The target is a protein of the glycerol dehydratase reactivase beta/small subunit family from an unclassified Haladaptatus, possibly a single domain of it. The binder is a nanobody of 123 residues.

Target sequence: MSNTVPSLRPQILVYHHGGRCDVLDFVEYGIEEEGVPWQVERIPRDELLMVANMAAEDSRLGIGIAIGDGNPSRIVLQHERMPEEQPIFDLSSPTTTQARLLGANSARLAKRTPLKRIRE

Starting nanobody: QVQLQESGGGLVQAGGSLRLSCAASGRTFSVNAMGWFRQAPGKEREFVTAIRLSYGYTNYADSVKGRFTISRDNAKNTAYLQMNSLKPEDTAVYYCAGPYKGILKSPEAADYWGQGTQVTVSS

In silico complex, binder last:
């Protein structure tokens, strides 16, 4: 267990608006299955494109996810090199299957492996 | 290679105010947040507040909400902590901190630390 080198924690950052929900759980499952570290933080802001971009900028892997629990719900996957208005994925009313695939794709982006298709 | 320099500590009576400053120098483009932690004698260093520099988003420990306000001046690479309605339990060494990247909410997240400035609140 390394507790002395915080600057060596390259993590995907997941920022969510509300409390824990199924969408958040399934995003985490997707990331875990691909074996990339991540951290979750509550950011109660509605501007999800901005929140995803902030998460990507905060991430040492350059990868951020924003989750909104509004109506409709929404998840946004972003990379720090993309313009704020052009996220990698922006899913409205995602199913738990779609959330899991988005989580997996965030990790695949970090590993530079092919992304999985997210079916509507 | 980021250096953080605090200022503004001192002795103040309960109910009083102090303003702390923290100036960052060096390779500051990698500093995405700045904040303060505090450590009273015999206690662990605890989170007080942080601000994200790009968007101005702020977080506060419950014990200081409504009394402390963090702000930033990005042109000067400086964060400010306005401490109002000070109580004796606010007595501590206050450390400015920042991460290389990541979330600044625990001491383990901080990659850069200032030297600390003493704040003493007398009753």
């Amino acid at each position: 267990m390394s507790n002395t080198v915080p600057s060596l924690r390259p993590q995907i950052l997941v920022y969510h608006h509300g409390g824990r929900c199924d969408v958040l759980d399934f995003v985490e499952y997707g990331i875990e299955e691909e074996g990339v570290p991540w951290q979750v933080e509550r950011i109660p802001r509605d501007e999800l494109l901005m929140v995803a971009n902030m998460a990507a900028e905060d991430s040492r892997l350059g990868i951020g996810i924003a989750i909104g629990d509004g109506n409709p719900s929404r998840i946004v996957l972003q990379h720090e090199r993309m313009p704020e208005e052009q996220p990698i994925f922006d899913l409205s009313s995602p199913t738990t299957t779609q959330a899991r695939l988005l989580g997996a794709n965030s990790a695949r982006l970090a590993k530079r492996t092919p992304l999985k298709r997210i079916r509507e | 290679q980021v250096q953080l320099q605090e200022s503004g500590g001192g002795l103040v009576q309960a109910g009083g105010s102090l303003r702390l400053s923290c100036a960052a120098s060096g390779r500051t483009f990698s500093v995405n947040a700045m904040g303060w932690f505090r450590q009273a004698p015999g206690k662990e260093r605890e989170f007080v507040t942080a601000i994200r520099l790009s968007y101005g988003y702020t977080n506060y420990a419950d014990s200081v909400k409504g009394r402390f306000t963090i702000s930033r001046d990005n042109a000067k690479n400086t964060a400010y902590l306005q401490m109002n309605s000070l109580k004796p339990e606010d007595t501590a060494v206050y450390y400015c901190a920042g991460p290389y990247k990541g979330i600044l909410k625990s001491p383990e997240a901080a990659d850069y630390w200032g030297q600390g400035t003493q704040v003493t609140v007398s009753s």

The site centers on a target helix bearing Met50, Asn53, Met54, Glu57 and Asp58, flanked by strands and loops. Numbering runs sequentially along each chain rather than by an antibody scheme. All structures and binding effects here are computed, and only experiments could confirm them.

## Round 1: Several loops

Problem: What happens when V31I, S54T, Y100R and S106T are combined? Binder Tyr100 rests against target Arg60, Ser54 grazes target Glu57, and the other two make no lasting contact.

Solution: The set is disfavored by the calculation, and no reliable pose emerges. Arginine might repel target Arg60, but no single mutation can be blamed.

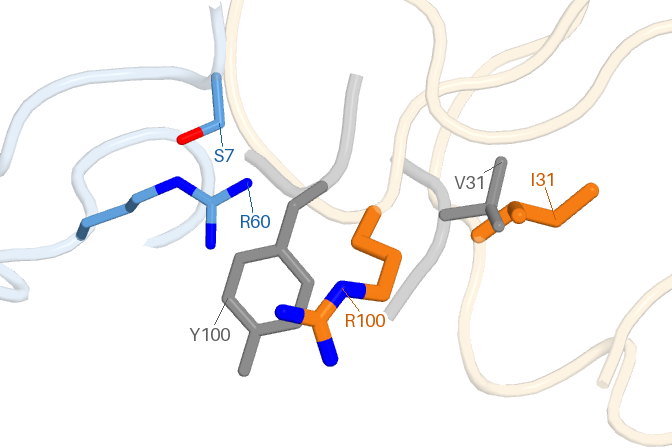
Y100R and V31I with target Ser7 and Arg60; in close-ups, old side chains are gray, new ones orange and target residues blue. In every panel, a dashed line is a polar contact in that particular model; some don't hold up in repeat predictions, and the text doesn't count them.

## Round 2: Position 55

Problem: Can methionine replace tyrosine in Y55M? Binder Tyr55, in CDR2, lies against target Met50 and Met54 and hydrogen-bonds to Asn53 and Glu84.

Solution: Y55M is predicted to destabilize the complex severely, leaving its geometry uncertain. Methionine is hydrophobic but lacks both ring and hydroxyl, so it probably cannot do both jobs.

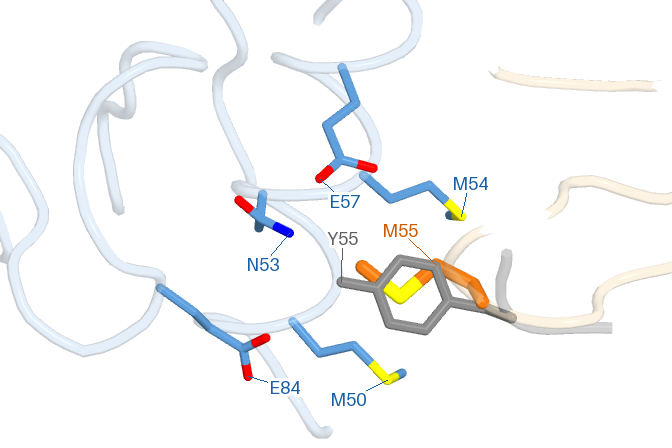
Y55M with target Met50, Asn53, Met54 and Glu84.

## Round 3: Position 52

Problem: What does R52S do? Binder Arg52, also in CDR2, leans on target Met54 and forms a salt bridge with Asp58.

Solution: The calculation strongly disfavors it and cannot place the nanobody with confidence. Serine is probably too short to reach either partner.

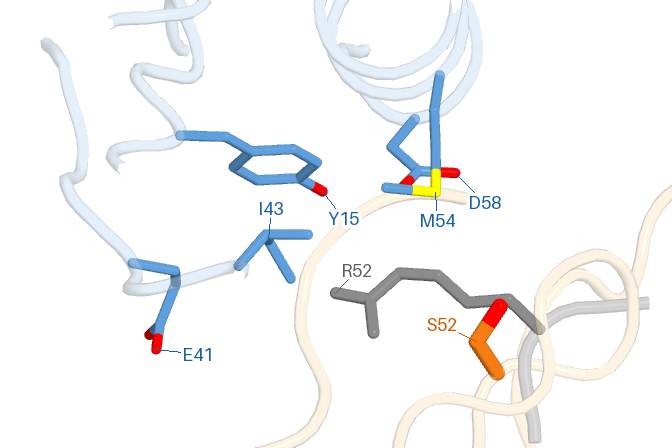
R52S with target Met54 and Asp58.

## Round 4: Position 100

Problem: Binder Tyr100, in CDR3, sits against the positively charged target Arg60. How does Y100E fare?

Solution: It is predicted to destabilize the complex, and no dependable pose results. An opposite charge does not guarantee a salt bridge, and a ring may suit this spot better.

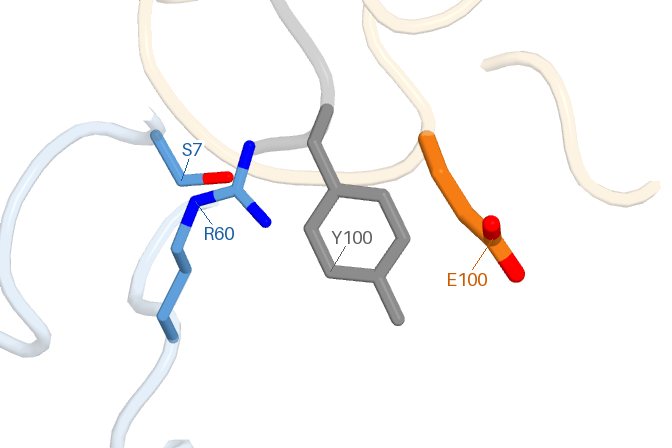
Y100E with target Ser7 and Arg60.

## Round 5: Position 57

Problem: Binder Tyr57, in CDR2, packs against target Ile43 and Arg45. What follows when Y57F removes its hydroxyl?

Solution: Predicted stability is essentially unchanged, and the starting design remains the running best. Phenylalanine keeps target Arg45 and trades Ile43 for Met50 and Met54, apparently an even exchange.

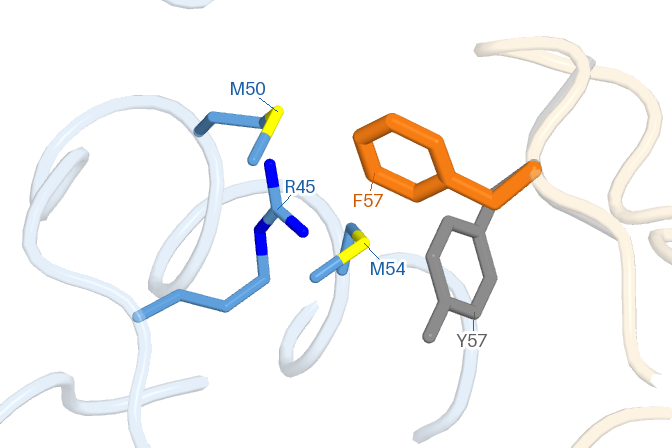
Y57F with target Arg45, Met50 and Met54, the old binder laid onto the new pose.

## Round 6: Another ring at 57

Problem: What if Y57H puts histidine where binder Tyr57 meets target Ile43 and Arg45?

Solution: This mutation is disfavored by the calculation, with no trustworthy pose. A smaller, more polar ring probably covers this patch less well.

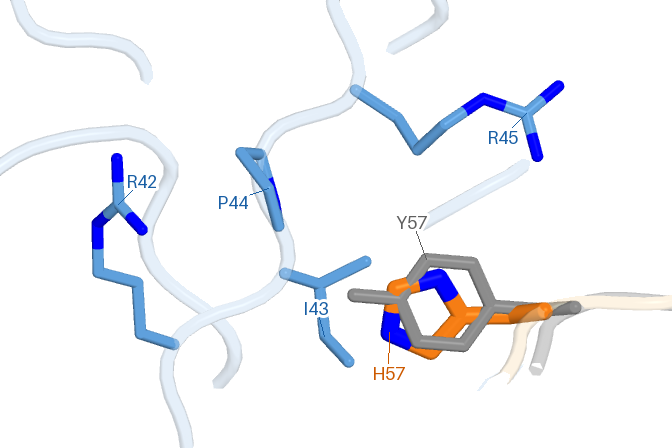
Y57H with target Ile43 and Arg45.

## Round 7: Position 54

Problem: Binder Ser54, in CDR2, only brushes target Glu57. What does the larger side chain of S54H do?

Solution: S54H is predicted to stabilize the complex greatly and gives the new running best. Histidine both packs against target Glu57 and hydrogen-bonds to it, while binder Arg52 gains a hydrogen bond to target Tyr15. Turning a glancing contact into a close polar one likely explains the gain.

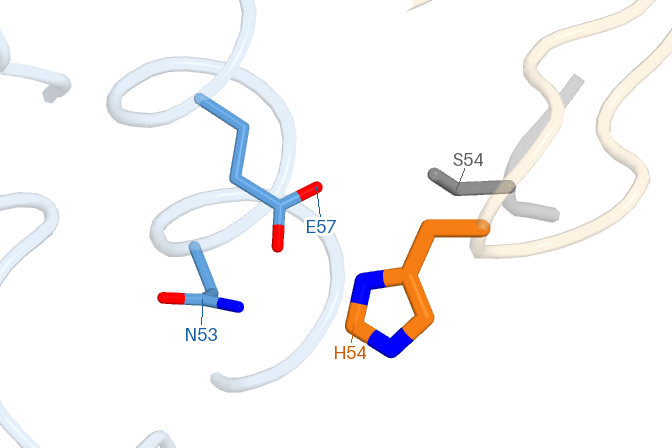
S54H with target Asn53 and Glu57.

## Round 8: Back to 52

Problem: Binder Arg52 now engages target Tyr15, Met54 and Asp58. What is the effect of removing its charge with R52Q?

Solution: The calculation favors R52Q, which joins the running best. Glutamine keeps the packing on target Met54 and hydrogen-bonds to Asp58. Binder Tyr55 gains packing on target Asn53, while binder Lys105 loses packing on target Glu41. Given serine's earlier result, reach and hydrogen bonding seem to matter more than charge, though the contacts do not show why glutamine surpasses arginine.

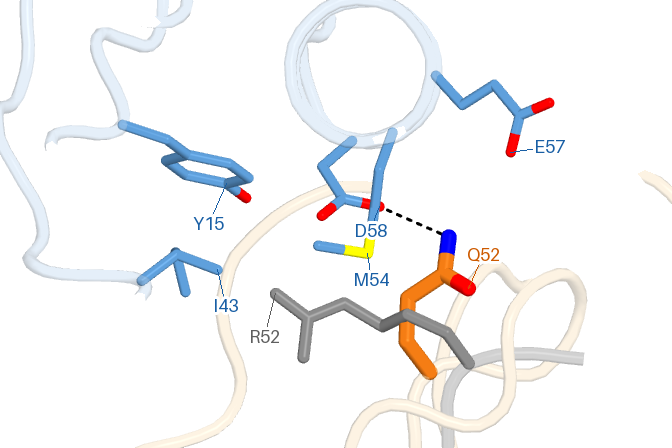
R52Q with target Tyr15, Met54 and Asp58.

## Round 9: Position 107

Problem: Binder Pro107, in CDR3, has no consistent contact with the target. Does P107V matter?

Solution: The calculation is indifferent, so the running best stands. Valine also stays clear of the target.

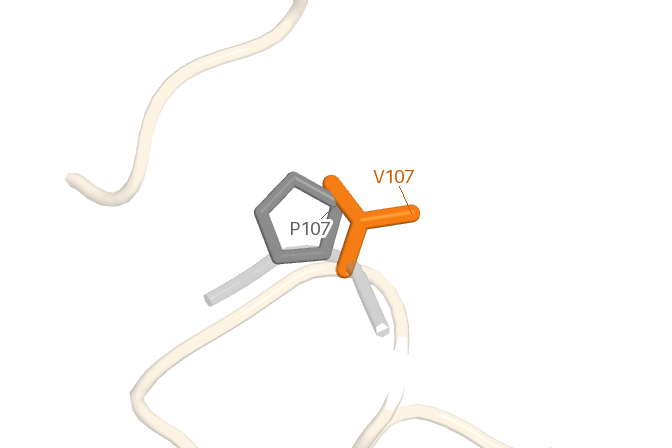
P107V, with no target residue close enough to draw.

## Round 10: Position 101

Problem: Binder Lys101, in CDR3, hydrogen-bonds to the backbone of target Ser59, lies along Arg60 and forms a salt bridge with Glu80. What comes of K101P?

Solution: It is predicted to destabilize the complex sharply. The nanobody adopts a different pose, with proline against target His79. Proline has neither lysine's reach nor its charge, so an anchor is probably lost.

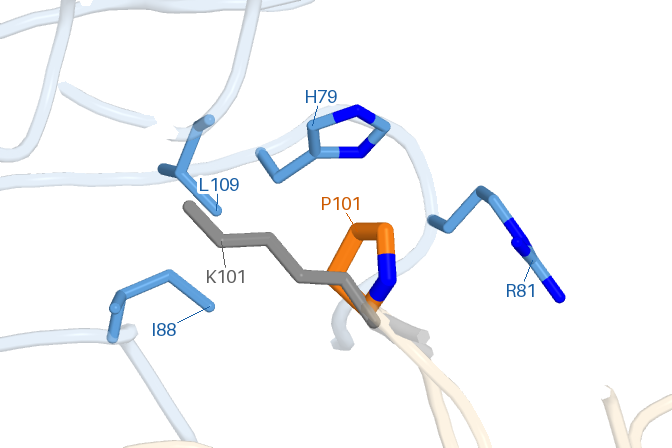
K101P with target His79 and Arg81, the old binder laid onto the new pose.

## Round 11: Back to 57

Problem: In the running best, binder Tyr57 contacts target Ile43, Arg45 and Met54. How does Y57F behave in this setting?

Solution: This time it is disfavored by the calculation. Phenylalanine keeps target Arg45 and Met54 but loses Ile43, and binder Tyr55 loses its packing on target Asn53. Unlike in round 5, no new contact compensates, which may explain the difference.

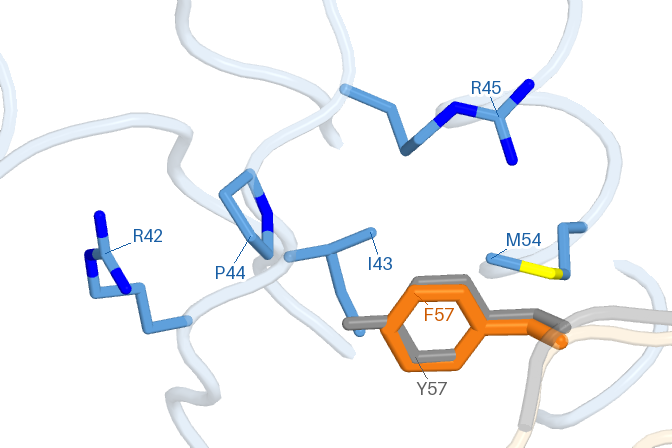
Y57F with target Ile43, Arg45 and Met54.

## Round 12: Outside the contacts

Problem: Binder Phe29 and Ala33 in CDR1, and Pro99 and Pro107 in CDR3, make no lasting target contact. What do F29D, A33S, P99I and P107V do together?

Solution: They are predicted to stabilize the complex, and all four enter the running best. None of the new residues holds the target steadily. Binder Lys101, however, gains packing on target Ser59 and a hydrogen bond to the Glu57 backbone. Binder Asn32 and Tyr55 lose hydrogen bonds to target Asp58 and Asn53, respectively, and binder Tyr100 loosens from target Arg60. A change in loop shape is plausible, but no one mutation can be credited.

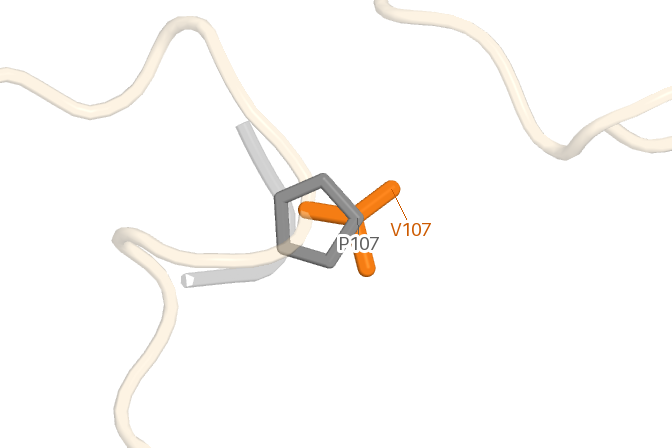
P107V, with no target residue near enough to show.

## Round 13: Back to 54

Problem: Binder His54 packs against and hydrogen-bonds to target Glu57. What changes with H54T?

Solution: The predicted effect is neutral, and histidine stays. Threonine makes both contacts, suggesting that a ring is unnecessary. The backbone of binder Tyr100 also bonds to target Arg60, and binder Ile103 meets target Leu13, without net benefit.

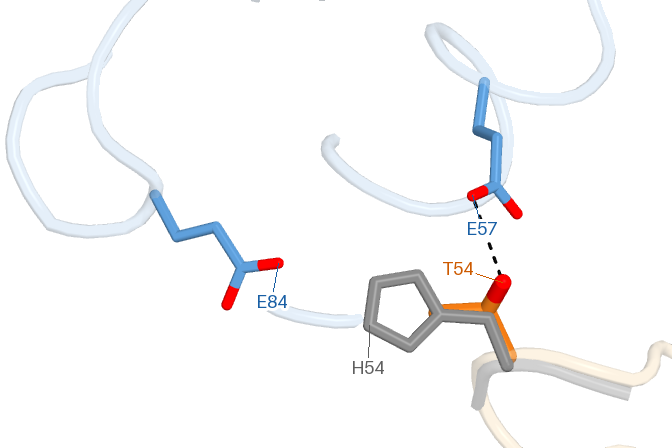
H54T with target Glu57 and Glu84.

## Round 14: Back to 100

Problem: Binder Tyr100 now just skims target Arg60. What does Y100F do?

Solution: It is neither favored nor disfavored by the calculation, and tyrosine is kept. Phenylalanine makes no persistent target contact, so the hydroxyl probably contributes little.

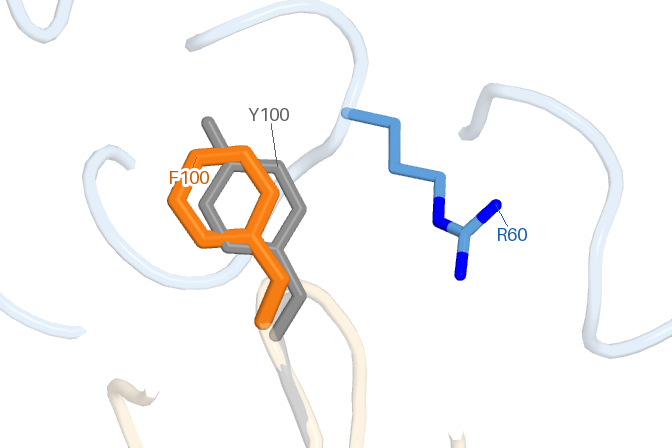
Y100F with target Arg60.

## Round 15: Shifting charges

Problem: How do H54R, Y55D, E108D and A109T fare together? Binder His54 holds target Glu57, while binder Tyr55 spans target Met50, Asn53, Met54, Glu57 and Glu84. Binder Glu108 and Ala109 graze target Ser7, and Glu108 also brushes target Val5.

Solution: The combination is heavily disfavored by the calculation, and its pose is unresolved. Y55D is a plausible cause, removing a ring and putting negative charge near two target glutamates, but it is not tested alone.

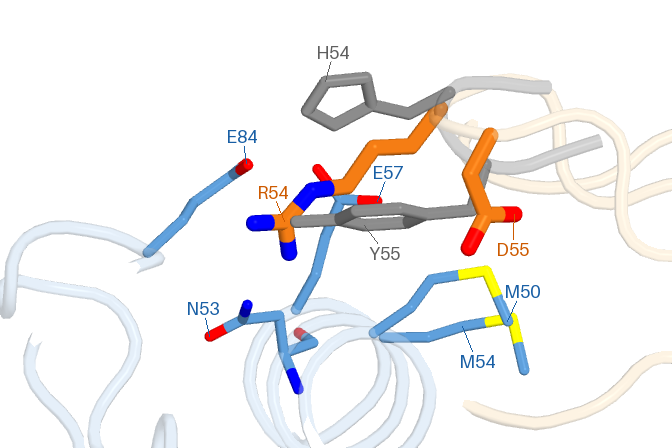
Y55D and H54R with target Met54, Glu57 and Glu84, the variant laid onto the earlier pose.

## Round 16: Hydrophobic substitutions

Problem: What about Y57I, Y100W, K101Y and D111L together? Binder Tyr57 covers target Ile43, Arg45 and Met54, and binder Tyr100 skims target Arg60. Binder Lys101 runs along target Glu57 to Arg60 and pairs with Glu80, while binder Asp111 pairs with target Arg60.

Solution: A large destabilization of the complex is predicted, with no credible pose. Losing the side chains behind two salt bridges could explain it, although the four effects cannot be separated.

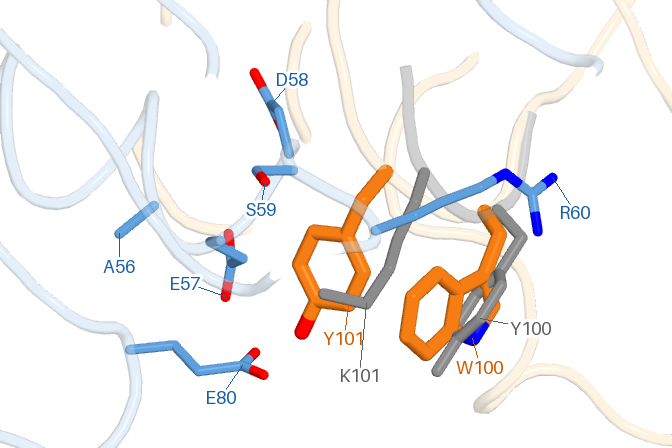
K101Y and Y100W with target Asp58, Arg60 and Glu80, the variant laid onto the earlier pose.

## What this target wants

The best design overall comes from round 12 and carries F29D, A33S, R52Q, S54H, P99I and P107V. The calculation strongly favors it over the start and models its interface with confidence.

Final nanobody: QVQLQESGGGLVQAGGSLRLSCAASGRTDSVNSMGWFRQAPGKEREFVTAIQLHYGYTNYADSVKGRFTISRDNAKNTAYLQMNSLKPEDTAVYYCAGIYKGILKSVEAADYWGQGTQVTVSS

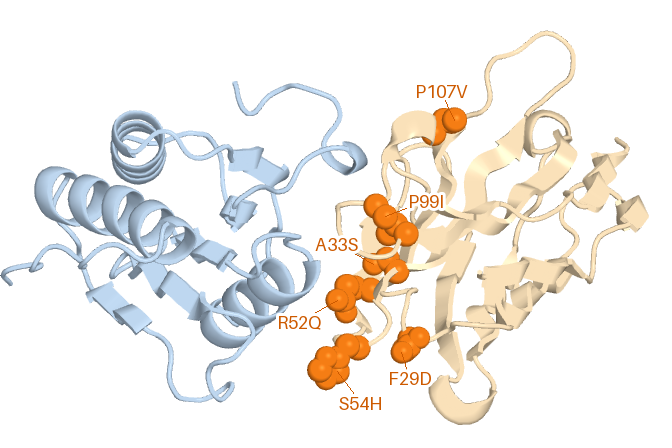
The final complex, target pale blue and binder pale orange, with side chains that differ from the start as orange spheres.

In CDR2, the predictions favor glutamine at 52, reaching target Met54, Glu57 and Asp58, and a hydrogen-bonding side chain at 54, histidine or threonine, against target Glu57. They favor tyrosine at 55, covering the target methionines and bonding to Glu84, and at 57, over target Ile43, Arg45 and Met54.

In CDR3, they favor lysine at 101, linking the target backbone and Glu80. The modelled interface also includes a backbone hydrogen bond from binder Gly102 to target Asp58, binder Ile103 against target Tyr15, Gln39 and Glu41, and salt bridges from binder Lys105 and Asp111 to target Glu41 and Arg60, respectively. None of these four is tested alone.

The predictions argue against serine at binder position 52, methionine at 55, histidine at 57, glutamate at 100 and proline at 101, and against phenylalanine at 57 once Gln52 and His54 are in place.